# Exploring a minibinder for a Serratia tail fiber assembly protein

The target is a tail fiber assembly protein from Serratia, or possibly one domain of it.

Target sequence: MKTMKSLGVYVPEEPKLGAGVLYLKCESGQDWYDSQSEFMPDSMKIAFNQAGVICCASVDISMLWPINMSVAEIPKTDVPNGFYPDGSWFYDGSIIYQNKAIVVENERSERNAFATEIITPLQDAVDSGISTPDEEAKLLEWKKYRALLSRVDAGQDEISWPDQPVV

Starting binder: SAEELIKIAKELVELYKKNGKGRKEFEKAMEELKKIKVKPLADKQQILILINELQEEFLERVSKLQ

Predicted structure:
């Protein structure tokens, strides 16, 4: 299984691919285009950053532009179910794995942002003295929900999400 | 033409930057970008650069949420 570390832009001494083409080489000095045929045709190719986050993936190596990244290939049978380069999937030099805490943190943050969008106009109505009793009750429910969201521990094996109030 | 297809690709990325908020919008924009086929390598490279730009925009927004 082939790996290319830290691809960066360079100017080849004899550019062969025509006007306007940018070239990459890896840390060991191998050209990106020359190296593409060395990858197995049926493997999954992944591009990952210095933190190990998988940023791009394709079976077709020509669909990657791995500038400022490293590339590896993985047998398709070793690609985990549900793999998609959404920022939660990592490569450690051997396997593709998911940090599920990142998935939970992203979900918590999205729910929190939505709650804030609901709360902001309700809070403005209260602060300006034009709130109705229904708006005040709704504000309390959504503030409680947002507070409970902040207590969700992304490190737990099972996540208990608080019930979202009625919009 | 390749020039027109690259313009469409740029518009898809800009539309996502203006309106896209989450994973579903990102996946839709990415699928549309990947459907764009151009023959000259320099033009294909521009499409791949735009694909990377969309990916970086999505990852940066996810990082800001945490």
């Amino acid at each position: 299984m082939k790996t290319m570390k830290s691809l960066g832009v360079y100017v080849p001494e004899e550019p062969k691919l025509g006007a306007g083409v940018l070239y990459l080489k890896c840390e060991s000095g191998q050209d990106w285009y020359d190296s593409q045929s060395e990858f197995m045709p049926d493997s999954m190719k992944i591009a990952f950053n210095q933190a190990g986050v998988i940023c791009c993936a394709s079976v077709d190596i020509s669909m990657l532009w791995p500038i400022n990244m490293s590339v590896a290939e993985i047998p398709k049978t070793d690609v985990p179910n549900g793999f998609y380069p959404d920022g939660s999937w990592f490569y450690d030099g051997s396997i593709i794995y998911q940090n599920k805490a990142i998935v939970v943190e992203n979900e918590r943050s999205e729910r929190n942002a939505f709650a804030t969008e609901i709360i902001t106009p309700l809070q403005d109505a209260v602060d300006s003295g034009i709130s109705t009793p229904d708006e005040e009750a709704k504000l309390l429910e959504w503030k409680k929900y947002r507070a409970l969201l902040s207590r969700v521990d992304a490190g737990q094996d099972e996540i208990s999400w608080p019930d979202q109030p009625v919009v | 033409s390749a020039e027109e297809l690259i313009k469409i690709a740029k518009e898809l990325v800009e539309l996502y930057k203006k309106n896209g908020k989450g994973r579903k919008e990102f996946e839709k924009a990415m699928e549309e970008l990947k459907k764009i086929k151009v023959k000259p390598l320099a033009d294909k490279q521009q499409i791949l650069i735009l694909i990377n730009e969309l990916q970086e925009e999505f990852l940066e927004r996810v990082s800001k949420l945490q």

All structures and effects described here are computed predictions, and real binding may differ.

## 1. Q55G and L65M

What happens when the binder's third helix takes on Q55G and L65M? Computed binding drops sharply, so the starting design remains the reference, the best design so far and the basis for the next mutant.

Binder Gln55 hydrogen-bonds to the backbone of target Cys55 and Pro85, whereas glycine makes no lasting contact and may loosen the helix. At position 65, packing moves from target Ser109 to Glu105. Either change could contribute to the loss.

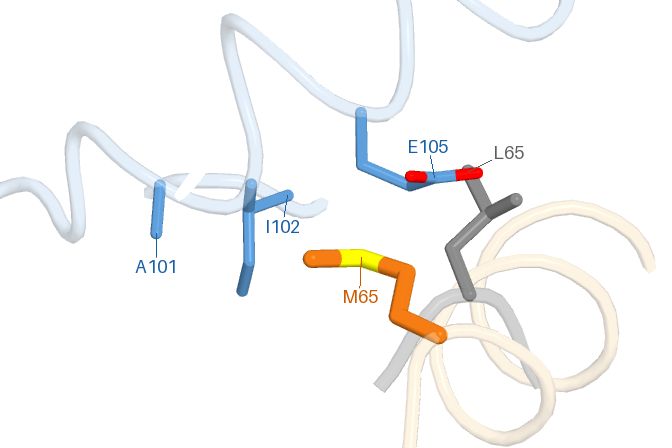
L65M near target Ala101, Ile102 and Glu105 (blue), with the old side chain (gray) overlaid on the new pose and the new one in orange. These views use one predicted model apiece and draw its polar contacts as dashes; the text counts only contacts that most of the models share.

## 2. E27K

Does reversing a charge in the second helix with E27K matter? It is predicted to strengthen binding, and this mutant becomes the reference.

Both glutamate and lysine rest against target Tyr84. Elsewhere, the backbone of binder Arg23 gains a hydrogen bond to target Glu110. A positive charge may better suit a region containing the target's acidic Asp86 and Glu110.

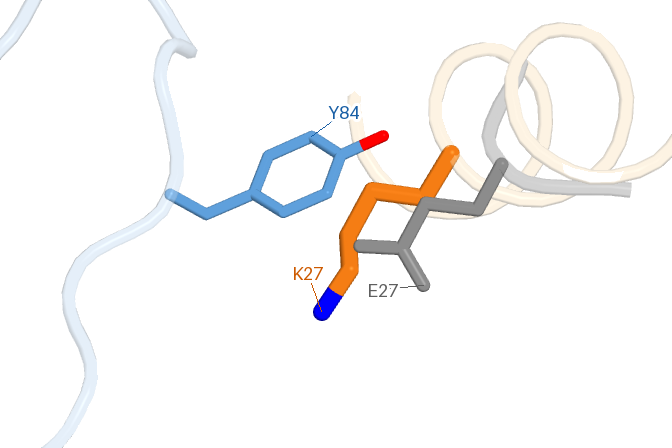
E27K beside target Tyr84.

## 3. F26R

How does a positive charge fare next door, with F26R? Computed binding goes down, and Phe26 stays.

The binder's phenylalanine lies against target Tyr84 and Asp86, while arginine finds no stable partner. Binder Arg23 also leaves target Asp86 for salt bridges with Glu107 and Glu110. The ring probably supplies packing that a flexible, charged chain cannot.

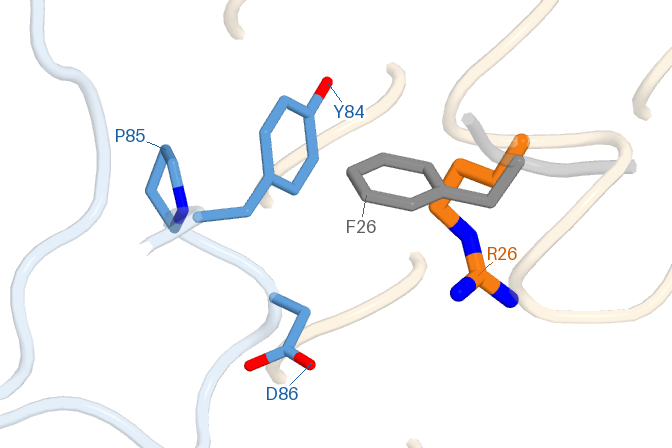
F26R with target Tyr84, Pro85 and Asp86.

## 4. L48I

What does swapping leucine for its isomer, L48I, do in the third helix? The mutant is expected to be a much weaker binder and is set aside.

Both side chains touch target Met63 and Trp65, so their partners do not explain the drop. Binder Glu31 does lose its hydrogen bond to target Tyr84, though packing is gained elsewhere. Shape may be the issue, since isoleucine branches nearer the backbone and is less comfortable in a helix.

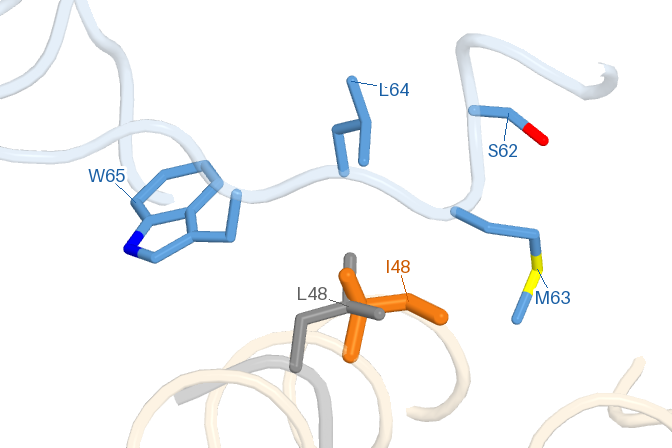
L48I with target Ser62, Met63, Leu64 and Trp65.

## 5. M30L and L41E

What follows from M30L in the second helix and L41E in the third? Predicted binding is about the same, and neither change is kept.

Binder position 30 only grazes target Tyr84 in either form. Binder Leu41 nestles against target Leu17, Val21 and Tyr33. Glutamate loses Leu17 but keeps the others and hydrogen-bonds to Tyr33, perhaps an even trade.

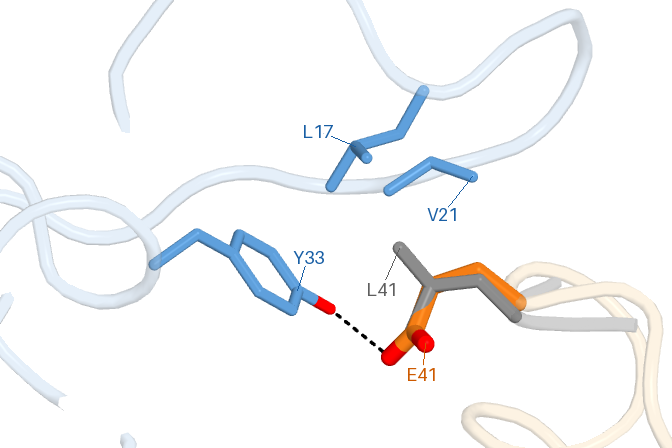
L41E with target Leu17, Val21 and Tyr33.

## 6. Q45E and L48Y

How does the design respond to Q45E and L48Y, a turn apart on the third helix? The pair is predicted to weaken binding greatly, so the reference stands.

Like glutamine, binder Glu45 hydrogen-bonds to target Tyr33 and the Leu22 backbone. Binder Tyr48 still meets target Met63 and Trp65 and adds a hydrogen bond to the Ser62 backbone, but binder Lys44 loses packing and a hydrogen bond with that serine. The larger ring may fit poorly, though the new charge at 45 could also matter.

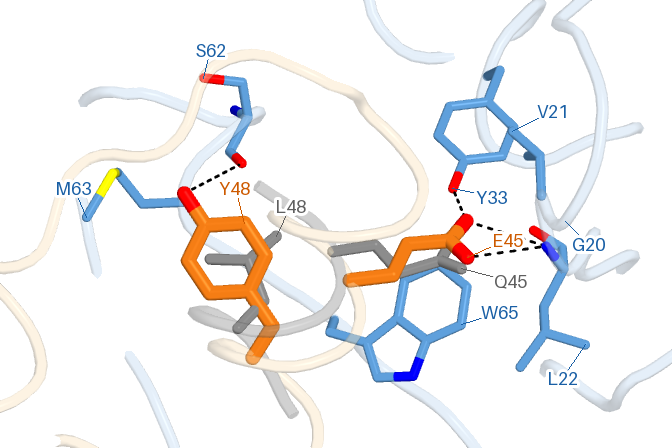
Q45E and L48Y among target Leu22, Tyr33, Ser62, Met63 and Trp65.

## 7. R23E and N52D

What if R23E and N52D add acids to the second and third helices? Computed binding falls, and both are dropped.

Binder Arg23 forms a salt bridge with target Asp86, whereas glutamate puts a like charge near Asp86 and Glu110. Binder Asn52 hydrogen-bonds to the backbone of target Trp65, while aspartate merely leans on that residue. Repulsion and the missing bond are both plausible causes.

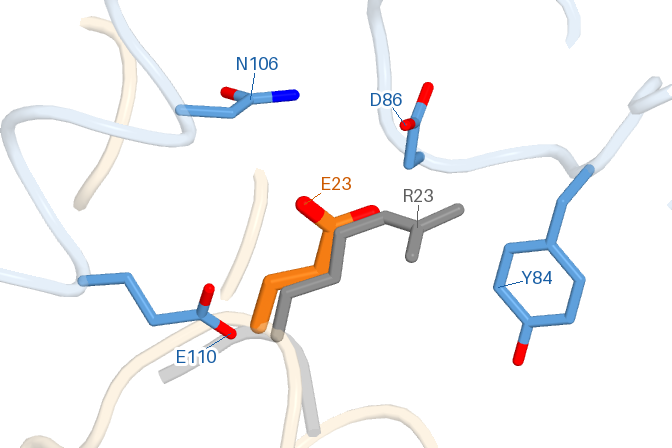
R23E near target Tyr84, Asp86, Asn106 and Glu110.

## 8. K24Q and E31H

Do K24Q and E31H, both in the second helix, make a difference? Expected binding hardly moves, and the reference is retained.

Binder Lys24 only brushes target Glu110, and binder Glu31 hydrogen-bonds to target Tyr84. Neither replacement holds a contact, which suggests that these interactions are dispensable.

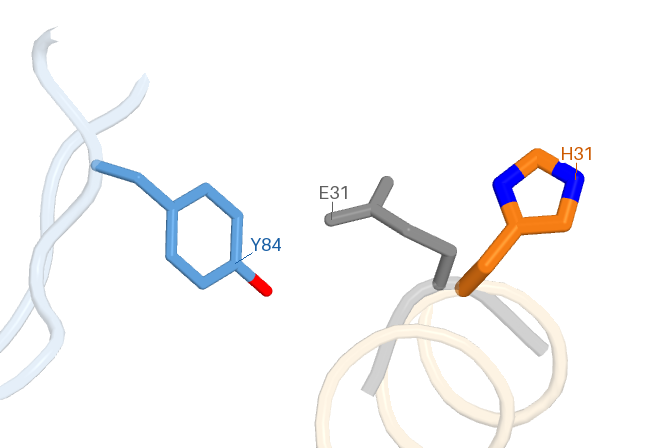
E31H beside target Tyr84.

## 9. K34G and L48I

What comes of pairing L48I with K34G in the second helix? A far weaker binder is predicted, and neither change carries forward.

Binder Lys34 skims target Ala57, Met63 and Tyr84, while glycine skims only Met63. Binder Ile48 now misses target Trp65, and binder Arg23 parts from target Asp86. Since L48I alone causes a large predicted loss, the glycine's own effect is unclear.

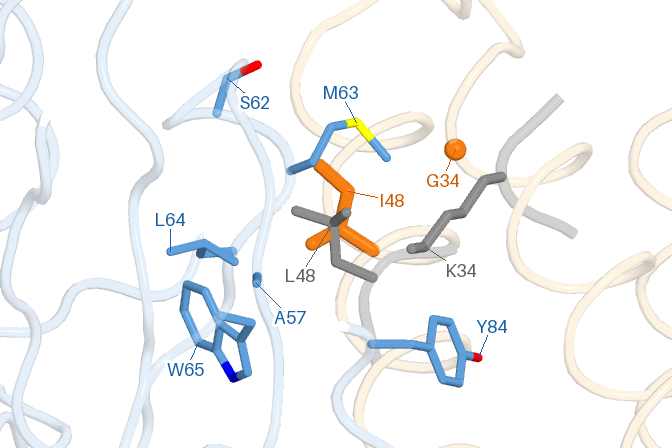
L48I and K34G with target Ala57, Met63, Trp65 and Tyr84.

## 10. Q45I and L59H

Where do Q45I and L59H in the third helix take the design? Computed binding stays roughly level, so the reference holds.

Binder Ile45 still touches target Trp65 but cannot make glutamine's hydrogen bonds to Leu22 and Tyr33. Binder His59 rests on target Asp86 and bonds to its backbone, where leucine scarcely reaches. The binder also shifts, bringing its Tyr16 to target Glu110, so gains may offset losses.

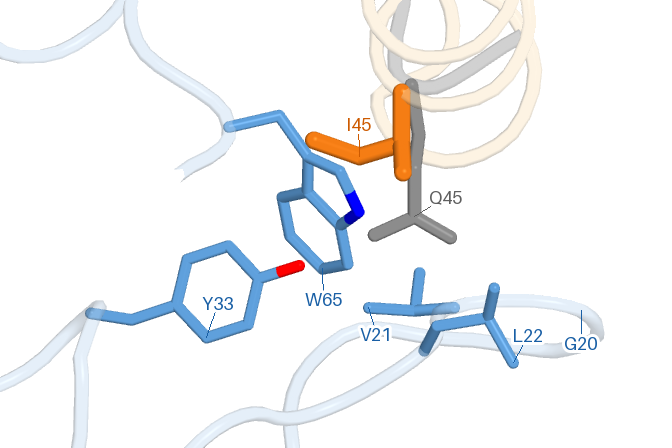
Q45I with target Val21, Leu22, Tyr33 and Trp65.

## 11. K24E

What does the charge reversal K24E do in the second helix? It leaves predicted binding much as it is and is not adopted.

Lysine's faint contact with target Glu110 disappears, and the binder settles differently. Its Arg23 lets go of target Asp86 and Glu110, while its Tyr16, Asn19 and Lys21 gain contacts with target Asn106, Glu117 and Phe114, respectively. These may compensate.

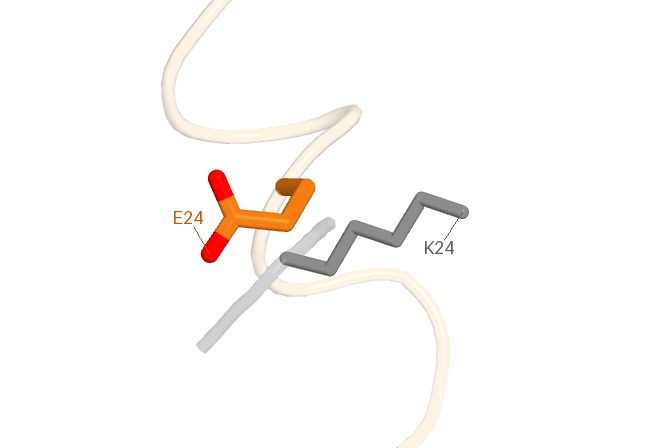
K24E, with no target residue near enough to draw.

## 12. L41V

How does a shorter side chain, L41V, fare early in the third helix? The mutant is expected to bind about equally well, and Leu41 stays.

Valine reaches the same target residues: Leu17, Val21 and Tyr33. Together with the mutant carrying L41E, this suggests a forgiving patch.

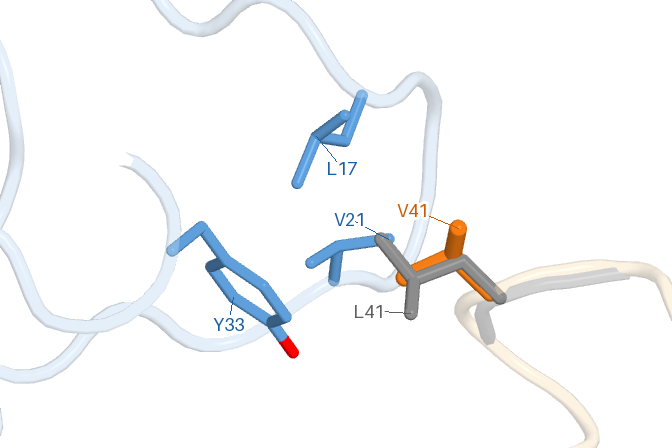
L41V with target Leu17, Val21 and Tyr33.

## 13. F58Y and L65R

What is the effect of F58Y and L65R toward the end of the third helix? Computed binding goes up, and both changes join E27K in the new reference.

Binder Tyr58 lies against target Asp86, as phenylalanine does. Binder Arg65 preserves leucine's packing with target Ser109 and hydrogen-bonds to it, while a backbone bond to target Arg108 disappears. More polar side chains may suit this polar surface, but neither change can be credited alone.

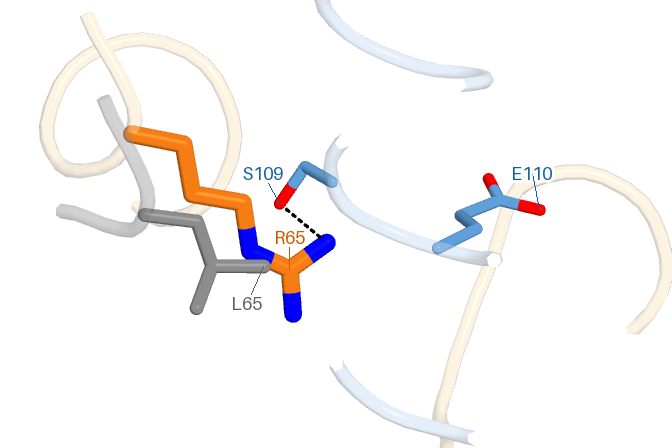
L65R beside target Ser109 and Glu110.

## 14. Q45G

What if Q45G removes a side chain from the third helix? Binding is predicted to be essentially unchanged, and the reference keeps Gln45.

Glycine gives up the hydrogen bonds to target Tyr33 and the Leu22 backbone, along with packing against Leu22 and Trp65. The contacts do not explain why this costs so little. A well-connected residue need not be essential.

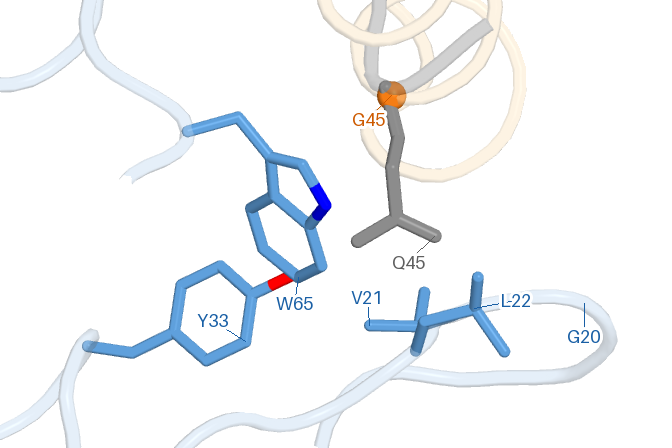
Q45G with target Val21, Leu22, Tyr33 and Trp65.

## 15. Y58K

How does trading a ring for a positive charge, Y58K, play out in the third helix? Computed binding falls steeply, so Tyr58 remains.

Lysine might seem a natural partner for target Asp86, yet it forms no persistent contact where tyrosine packs. Salt bridges from binder Lys21 and Arg23 to target Glu117 and Asp86 vanish too. An aromatic ring, whether phenylalanine or tyrosine, probably helps seat this region.

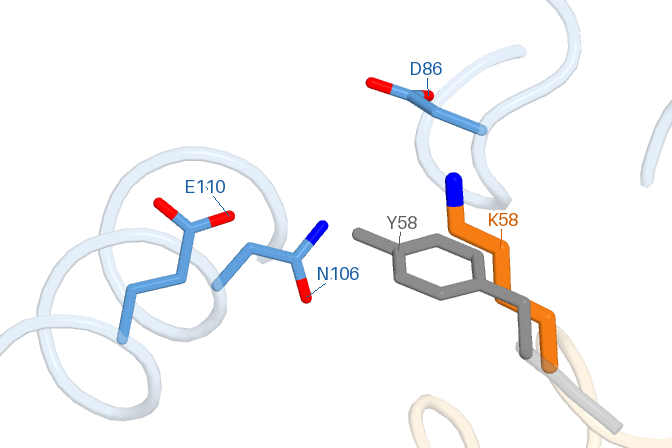
Y58K near target Asp86, Asn106 and Glu110.

## 16. K44L and Q55R

What do K44L and Q55R do along the third helix? They are predicted to weaken binding and are not kept.

Binder Lys44 hydrogen-bonds to the side chain and backbone of target Ser62, whereas leucine only grazes Ser62 and Met63. Binder Arg55 still touches target Cys55 but lacks glutamine's bond to the Pro85 backbone. Lost hydrogen bonding at either site could be responsible.

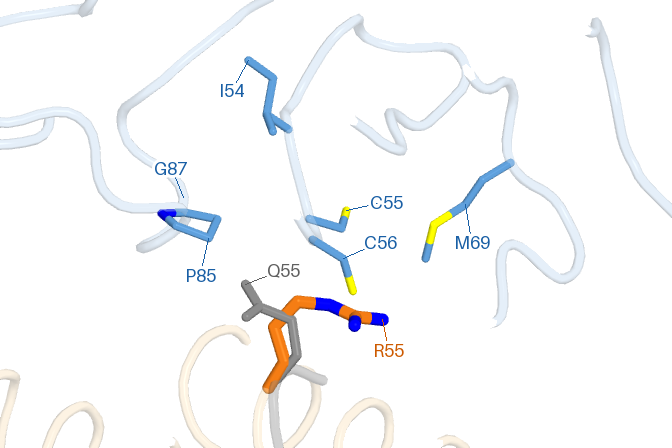
Q55R with target Cys55, Cys56, Pro85 and Gly87.

## What this target wants from a binder

The best design carries E27K, F58Y and L65R. It is expected to be a much stronger binder than the start, and its interface is confidently predicted.

Final sequence: SAEELIKIAKELVELYKKNGKGRKEFKKAMEELKKIKVKPLADKQQILILINELQEEYLERVSKRQ

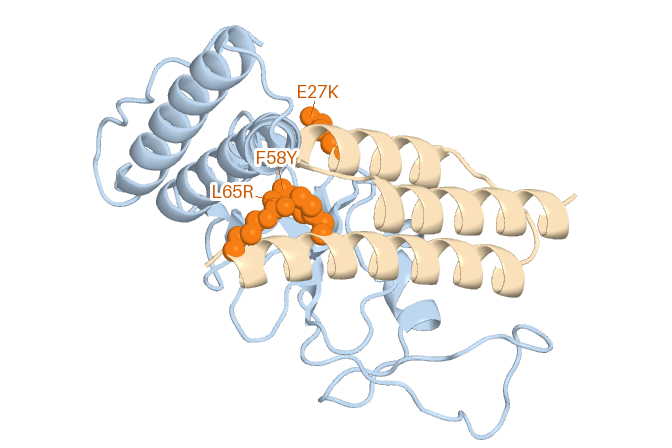
The final complex, with the target pale blue, the binder pale orange and the side chains from E27K, F58Y and L65R as orange spheres.

The predictions most clearly favor well-shaped packing from the binder: leucine at 48 against target Met63 and Trp65, phenylalanine at 26 against Tyr84, and an aromatic ring at 58 against Asp86. They also prefer lysine to glutamate at 27.

Paired changes give less certain support to binder Tyr58 with Arg65, and to Arg23 facing the target's acidic patch. The same holds for hydrogen bonds from binder Lys44, Asn52 and Gln55 to the target backbone at Ser62, Trp65 and Pro85. Binder positions 24, 30, 31, 41, 45 and 59 each tolerate at least one replacement.

The predictions disfavor isoleucine at 48 and long, positive side chains in place of the rings at 26 and 58. More tentatively, they advise against tyrosine at 48, acids at 23 and 52, leucine at 44, and glycine or arginine at 55.